# Mutating a minibinder against a bacterial pathogenicity locus protein

The target was the bacterial protein annotated as "Pathogenicity locus", or possibly one domain of it.

Target sequence: MKSDLRTIPGVGSNMEEHLLRLGVSSVASLRGQDPEELYERDCVLHGGVLDRCVLYVYRCAVYFAETDCPEREKCSWWYWKDQV

Starting binder: NLSREEKKILLSILMDALVDFVVDNGLTEKGRDVLEEIGEIKDEVRDEDYDESSIEKSYEKVKELIKEFL

Predicted structure:
Amino acid sequence: MKSDLRTIPGVGSNMEEHLLRLGVSSVASLRGQDPEELYERDCVLHGGVLDRCVLYVYRCAVYFAETDCPEREKCSWWYWKDQV
Amino acid sequence: NLSREEKKILLSILMDALVDFVVDNGLTEKGRDVLEEIGEIKDEVRDEDYDESSIEKSYEKVKELIKEFL
């Protein structure tokens, strides 16, 4: 089946490639995953520190995958900027 | 003269500052459009084939986004 990853807000071809390398092949497979762990593993695969916006995209992606009727405001990577 | 990598770092700093500015000045429809465009530029910067001409295009696009937001 074709990947549905690009239906995730903020996921274009580059981020789809990153997710596939992490073993994430569908939106459904993101359910229950930890976006911090995804980011950390991605940095390892990349061989260096990735831009923080990648982490924000992963936070958004997991929310999107776990939410039946996602709120528009939360479907934007900038919503998921550091929450400190 | 700045190296290719130095130009990319400055671009990232500029884009992050614009994100903060837009968020701080209210998330209007224009502001959300600006932030979506910034996200696309950041995605392009991560591509293997992002070269000097791509950097220049990105700077021009950011300049346009600032003008559209104001």

All structures and binding outcomes here were computed, and none was checked by experiment.

## Trial 1: L27->K

Binder loop residue L27 only grazed target W78. With lysine there, the design was predicted to bind about as well, so the starting sequence remained the working design. K27 formed a salt bridge with target E73, but exposed charge pairs often gain little over their interactions with water, which may be why nothing moved.

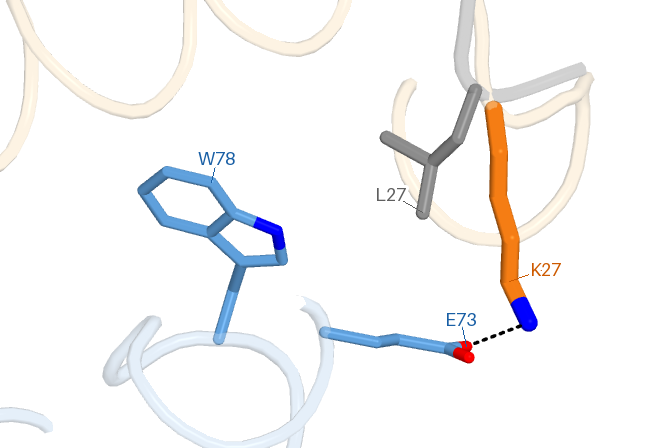
L27->K near target E73 and W78, with the old side chain gray, the new one orange and target residues blue. Here and below, any dashes link polar atoms that lie close in one sampled model; only those that persist from model to model count as bonds in the text.

## Trial 2: I38->M

I38, in the binder's second helix, had no consistent contact with the target. The methionine variant was expected to be a weaker binder and was dropped. It could not be placed reliably on the target, and no lost contact at this position explained why.

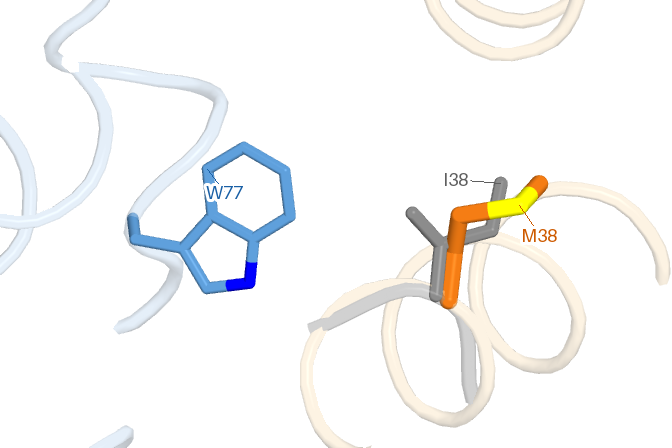
I38->M overlaid on the earlier pose, beside target W77.

## Trial 3: D47->N

Binder loop residue D47 hydrogen-bonded to target N14. Asparagine made the design less likely to bind, by the model, and was not kept. The binding geometry became uncertain, so it was unclear whether the neutral amide could preserve that bond.

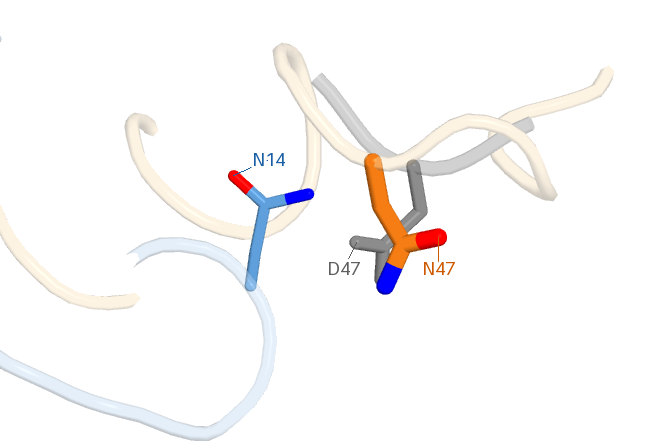
D47->N overlaid on the earlier pose, beside target N14.

## Trial 4: R46->Y

From the binder's second helix, R46 formed a salt bridge with target D51 and rested against target V54. The tyrosine variant was predicted to bind worse, so arginine stayed. No dependable bound arrangement emerged. Tyrosine can supply nonpolar surface but no positive charge, making loss of the D51 pairing a plausible cause.

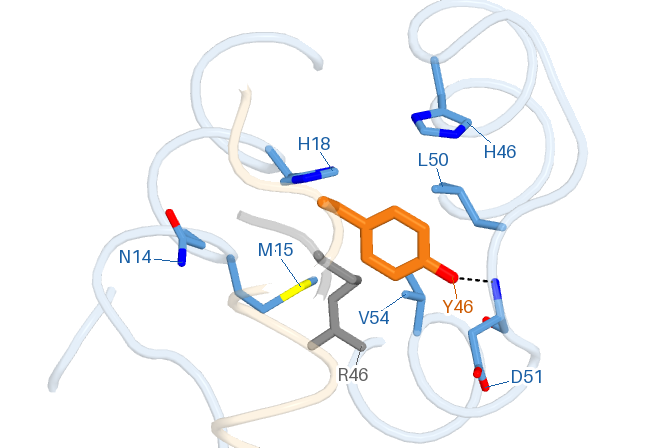
R46->Y among target residues including M15, D51 and V54.

## Trial 5: R32->Y

R32, also in the binder's second helix, lay against target W78, close to the like charge of target R72. Tyrosine was expected to weaken binding and was set aside. The variant's placement was uncertain. Any relief from charge repulsion may have been outweighed by the difficulty of fitting a rigid ring beside W78.

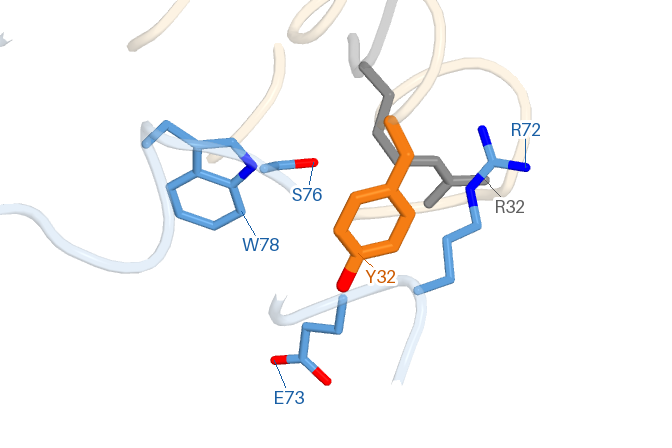
R32->Y with target R72, E73, S76 and W78.

## Trial 6: R32->T

The same binder arginine, next to target W78 and R72, was changed to threonine. Predicted binding was essentially unchanged, and the working design kept R32. Threonine still touched W78 and removed the close pair of positive charges, suggesting that arginine's length was dispensable and that the repulsion was no great burden.

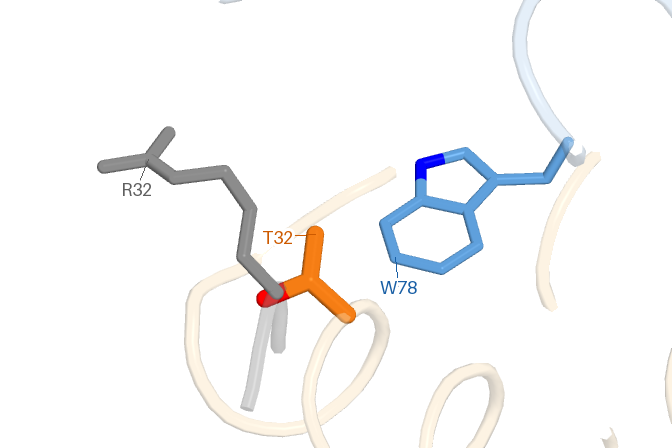
R32->T beside target W78.

## Trial 7: L27->W/E36->Y/D43->T

Binder L27 brushed target W78, while E36 and D43 in the second helix sat against target W78 and N14, respectively. The triple mutant was less likely to bind, by the model, and was discarded. Its contacts could not be assigned with confidence. Two added aromatics might have crowded W78, or D43 might have been missed, but these effects were inseparable.

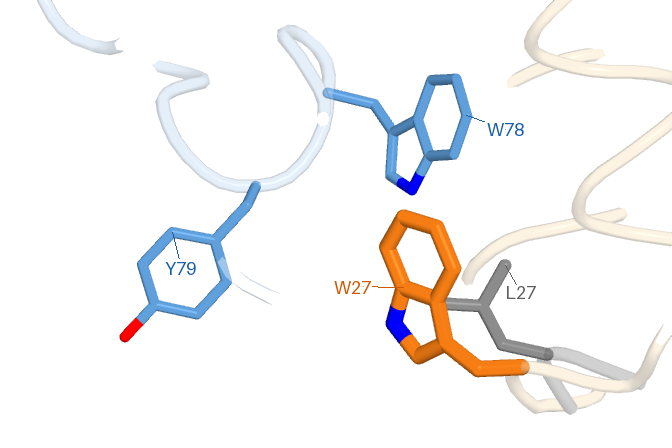
L27->W overlaid on the earlier pose, near target W78 and Y79.

## Trial 8: V19->F

V19, in the binder's first helix, nestled against target W77 and K81. With phenylalanine the design was predicted to bind worse, and valine was retained. The variant had no well-defined position on the target, perhaps because the ring was too bulky for the space valine occupied.

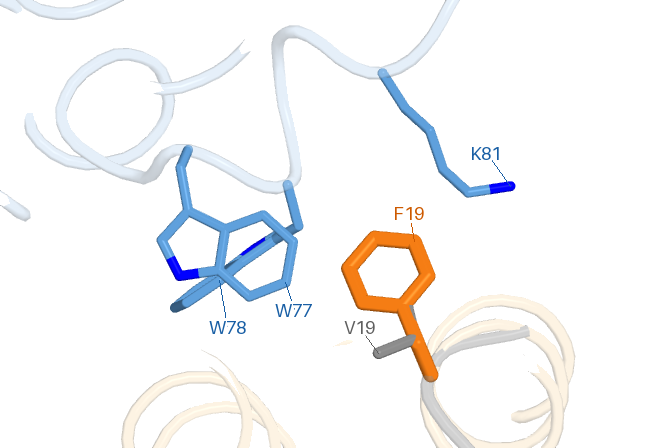
V19->F overlaid on the earlier pose, with target W77, W78 and K81.

## Trial 9: I38->W

Binder I38, which lacked a regular partner on the target, was replaced with tryptophan. The variant was expected to be neither stronger nor weaker as a binder and was not adopted. Its docking was uncertain too. Since the smaller methionine had fared worse, size alone did not explain this position.

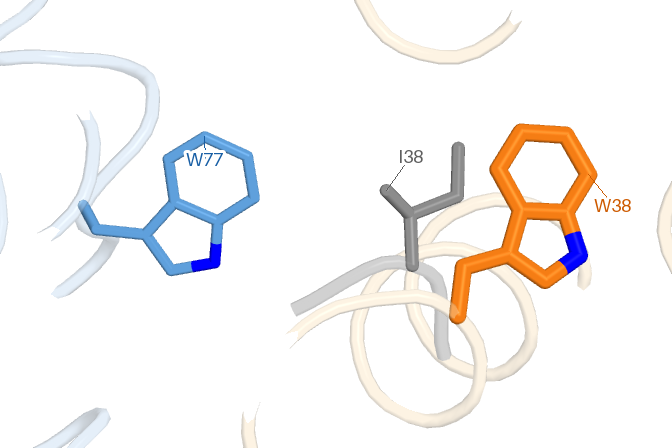
I38->W overlaid on the earlier pose, beside target W77.

## Trial 10: R4->K/D47->G/S54->E

Binder R4 and S54, in the first and third helices, made no lasting target contacts, whereas D47 hydrogen-bonded to target N14. The combination was predicted to bind better and became the working design.

K4 and E54 still had no steady partners, and G47 only skimmed N14. The gains were elsewhere: binder V23 met target K81, and binder D43 contacted target G12 and made a backbone hydrogen bond to N14. Glycine permits backbone angles that other residues disfavor, so it may have let the end of the second helix settle closer. No trial isolated it, however, and the credit belonged to the three mutations together.

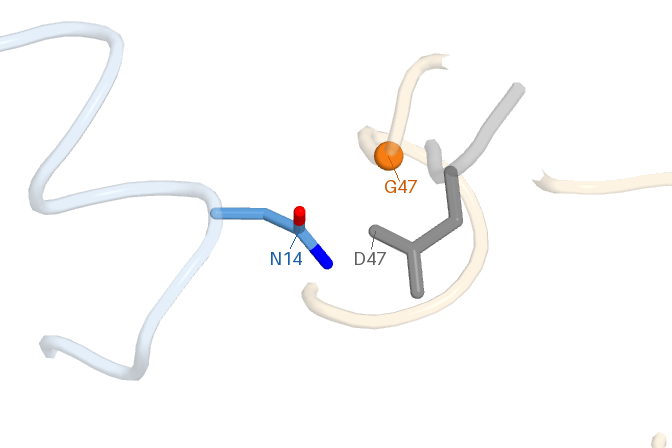
D47->G beside target N14.

## Trial 11: V19->I

In the new working design, binder V19 leaned on target W77. Isoleucine was expected to give a stronger binder and was carried forward. I19 reached both W77 and target K81, although binder D20 lost its packing against K81 while keeping their salt bridge. One extra carbon probably filled a small gap, which would also fit the poorer result with the much larger phenylalanine.

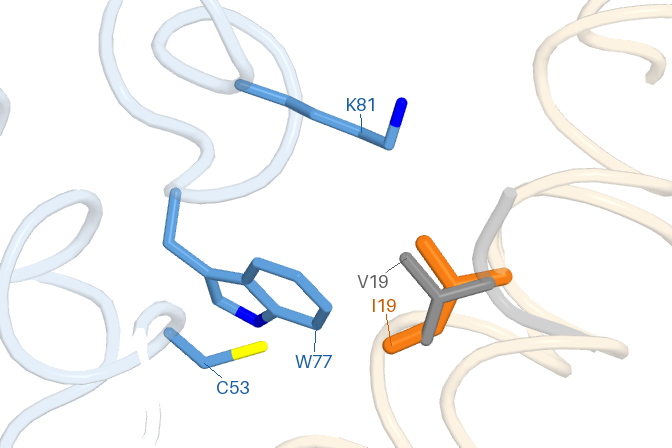
V19->I with target C53, W77 and K81.

## Trial 12: D20->Y

D20, in the binder's first helix, formed a salt bridge with target K81. The tyrosine variant was predicted to bind far worse and was rejected. It yielded no trustworthy complex. Losing the negative charge opposite K81 was a likely cause, though tyrosine's bulk could also have contributed.

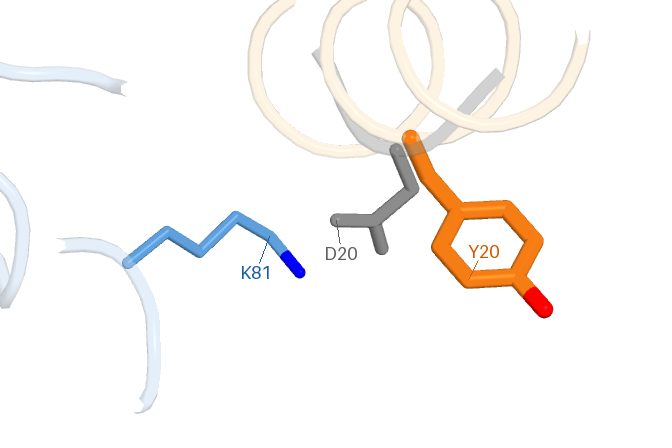
D20->Y overlaid on the earlier pose, beside target K81.

## Trial 13: G47->N

Binder G47 made only glancing contact with target N14. Asparagine left the design less likely to bind, by the model, so glycine stayed. N47 gained a hydrogen bond to N14, but binder D43 lost its backbone bond to that residue, and binder L35 lost contact with target W77. The new bond seemed to come at the expense of the helix's overall fit. Asparagine had now trailed both aspartate and glycine here.

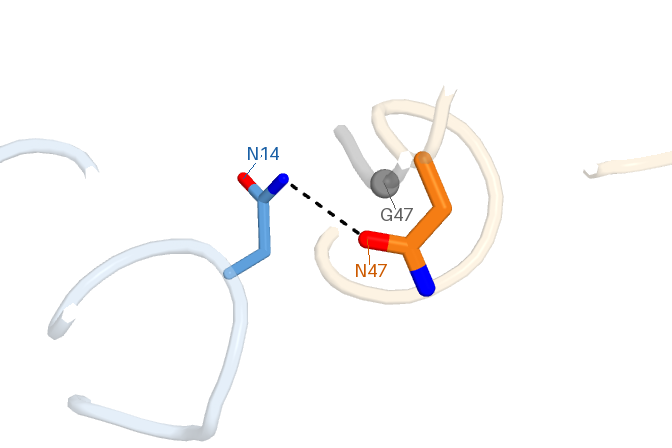
G47->N beside target N14.

## Trial 14: D20->S/L27->R/E44->A

Binder D20 paired with target K81, L27 by now rested on target W78, and E44 in the second helix lightly touched target N14. This variant was expected to be a much weaker binder and was dropped. Its binding mode was unresolved. Loss of the D20 salt bridge was consistent with trial 12, but the other mutations could have shared the blame.

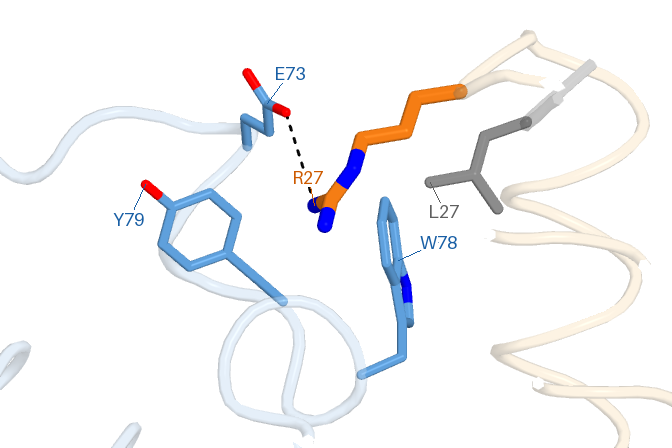
L27->R with target E73, W78 and Y79.

## Trial 15: L35->V/E36->I/K42->N

Along the binder's second helix, L35 contacted target W77 and W78, E36 touched W78, and K42 paired with target D51 while lying against target C53. Changing all three made binding far less likely, by the model, and none was kept. No reliable placement was found. Valine shortened a hydrophobic side chain, asparagine removed a charge, and two beta-branched residues may have strained the helix. Any of these could have mattered.

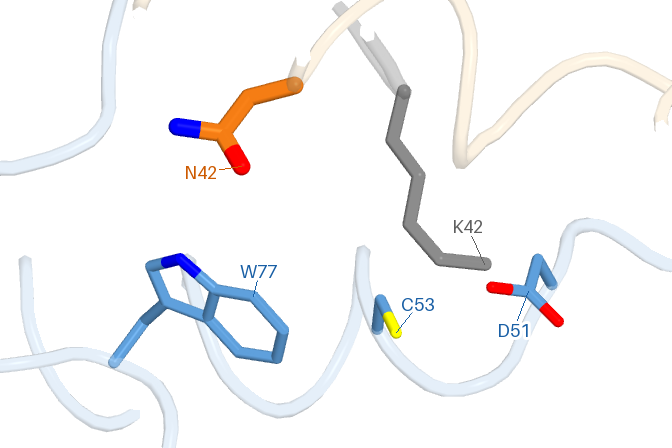
K42->N with target D51, C53 and W77.

## Trial 16: D49->K

Binder loop residue D49 had no persistent target contact. The lysine variant was predicted to bind better and became the working design. K49 had no such contact either, so direct interactions did not explain the gain. Reversing the charge might have altered longer-range electrostatics or the loop's preferred shape.

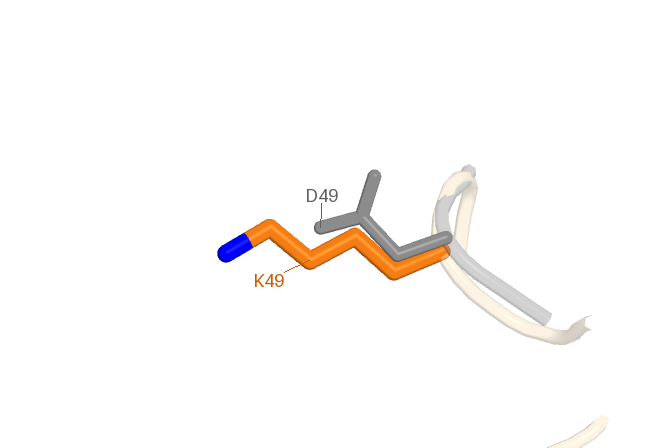
D49->K, with no target residue close enough to be drawn.

## Trial 17: D16->Y/I19->L/D20->Y

In the binder's first helix, D16 sat near the like charge of target D51, I19 touched target W77 and K81, and D20 paired with K81. The triple mutant was expected to bind far more weakly and was discarded. Its interface could not be defined. D20->Y had already been very costly alone, so this result said little about the other two mutations.

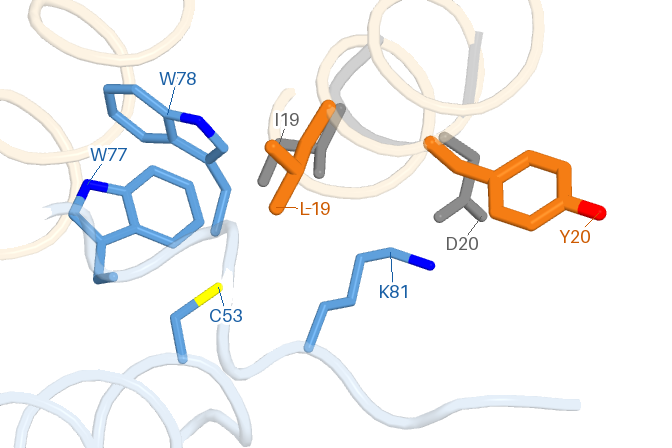
I19->L/D20->Y overlaid on the earlier pose, with target C53, W77, W78 and K81.

## Trial 18: R32->E

Binder R32 lay against target W78 in the working design. With glutamate the design was predicted to bind worse, so arginine remained. E32 still contacted W78, leaving no obvious lost interaction. Repulsion from nearby target E73 was one possibility, consistent with the earlier tolerance of small, neutral threonine.

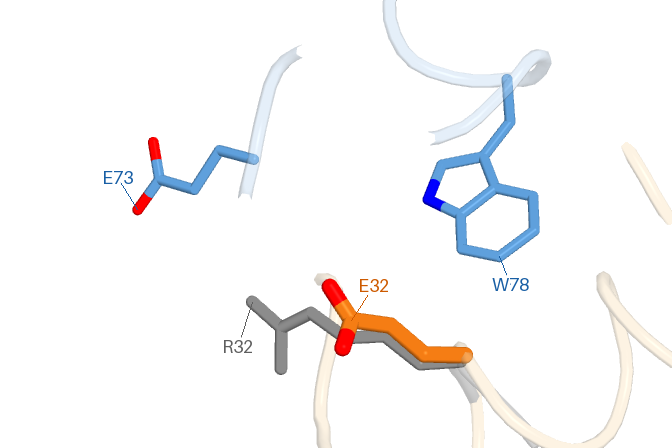
R32->E with target E73 and W78.

## Trial 19: D16->V/L27->V/G39->V

Binder D16 was close to target D51, L27 contacted target W78, and G39 in the second helix just reached target W77. The three valines made the design much less likely to bind, by the model, and were not adopted. The bound arrangement was uncertain. A side chain at position 39 might have collided with W77, or the shorter V27 might have missed W78, but neither was tested alone.

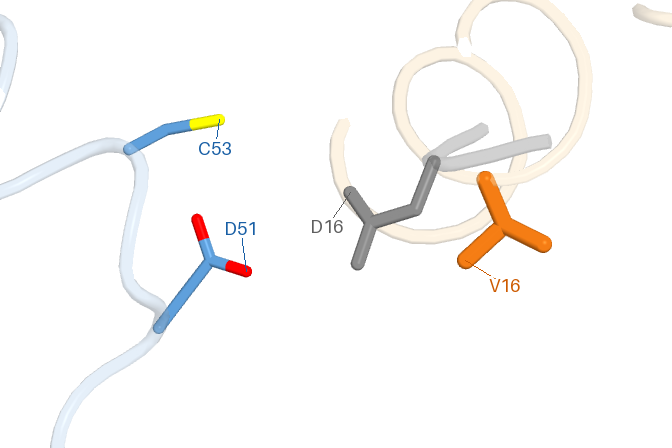
D16->V overlaid on the earlier pose, near target D51 and C53.

## The final design and what the target favors

The best design came from trial 16 and carried R4->K/V19->I/D47->G/D49->K/S54->E. It was predicted to bind far better than the start, with a confidently modelled interface.

Final binder: NLSKEEKKILLSILMDALIDFVVDNGLTEKGRDVLEEIGEIKDEVRGEKYDESEIEKSYEKVKELIKEFL

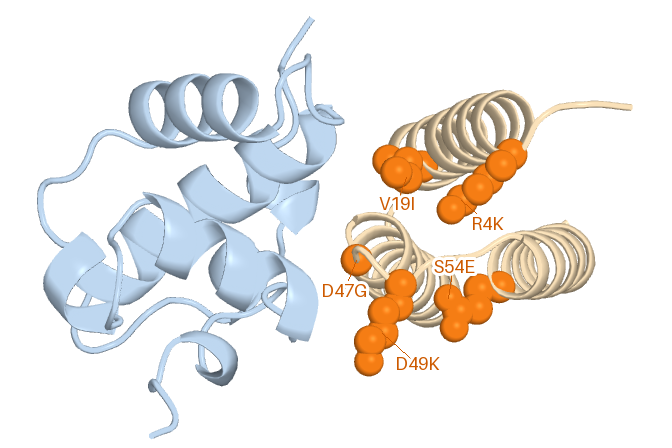
The final complex, with the target pale blue, the binder pale orange and side chains that differ from the start as orange spheres.

The predictions favored close packing around the target's W77 and W78. Binder I19 supplied a medium-sized hydrophobic side chain against target W77 and K81, while binder L27, R32, L35 and E36 surrounded W78. Lysine was tolerated at position 27 and threonine at 32, without any gain.

They also favored complementary charges: an acid at binder position 20 for target K81, and long basic side chains at 42 and 46 for target D51. Binder K42 also touched target C53, and R46 touched target M15 and V54. In the final model, binder E48 paired with target R21, and binder D43 hydrogen-bonded to the target backbone from G12 through M15, a role well suited to a short carboxylate. In the adjoining binder loop, glycine was preferred to asparagine at 47, and lysine to aspartate at 49.

The predictions argued against phenylalanine at binder position 19, tyrosine at 20, 32 or 46, glutamate at 32 and methionine at 38. Every variant that replaced D20, K42 or R46 was expected to bind more weakly, although K42 was changed only alongside other residues.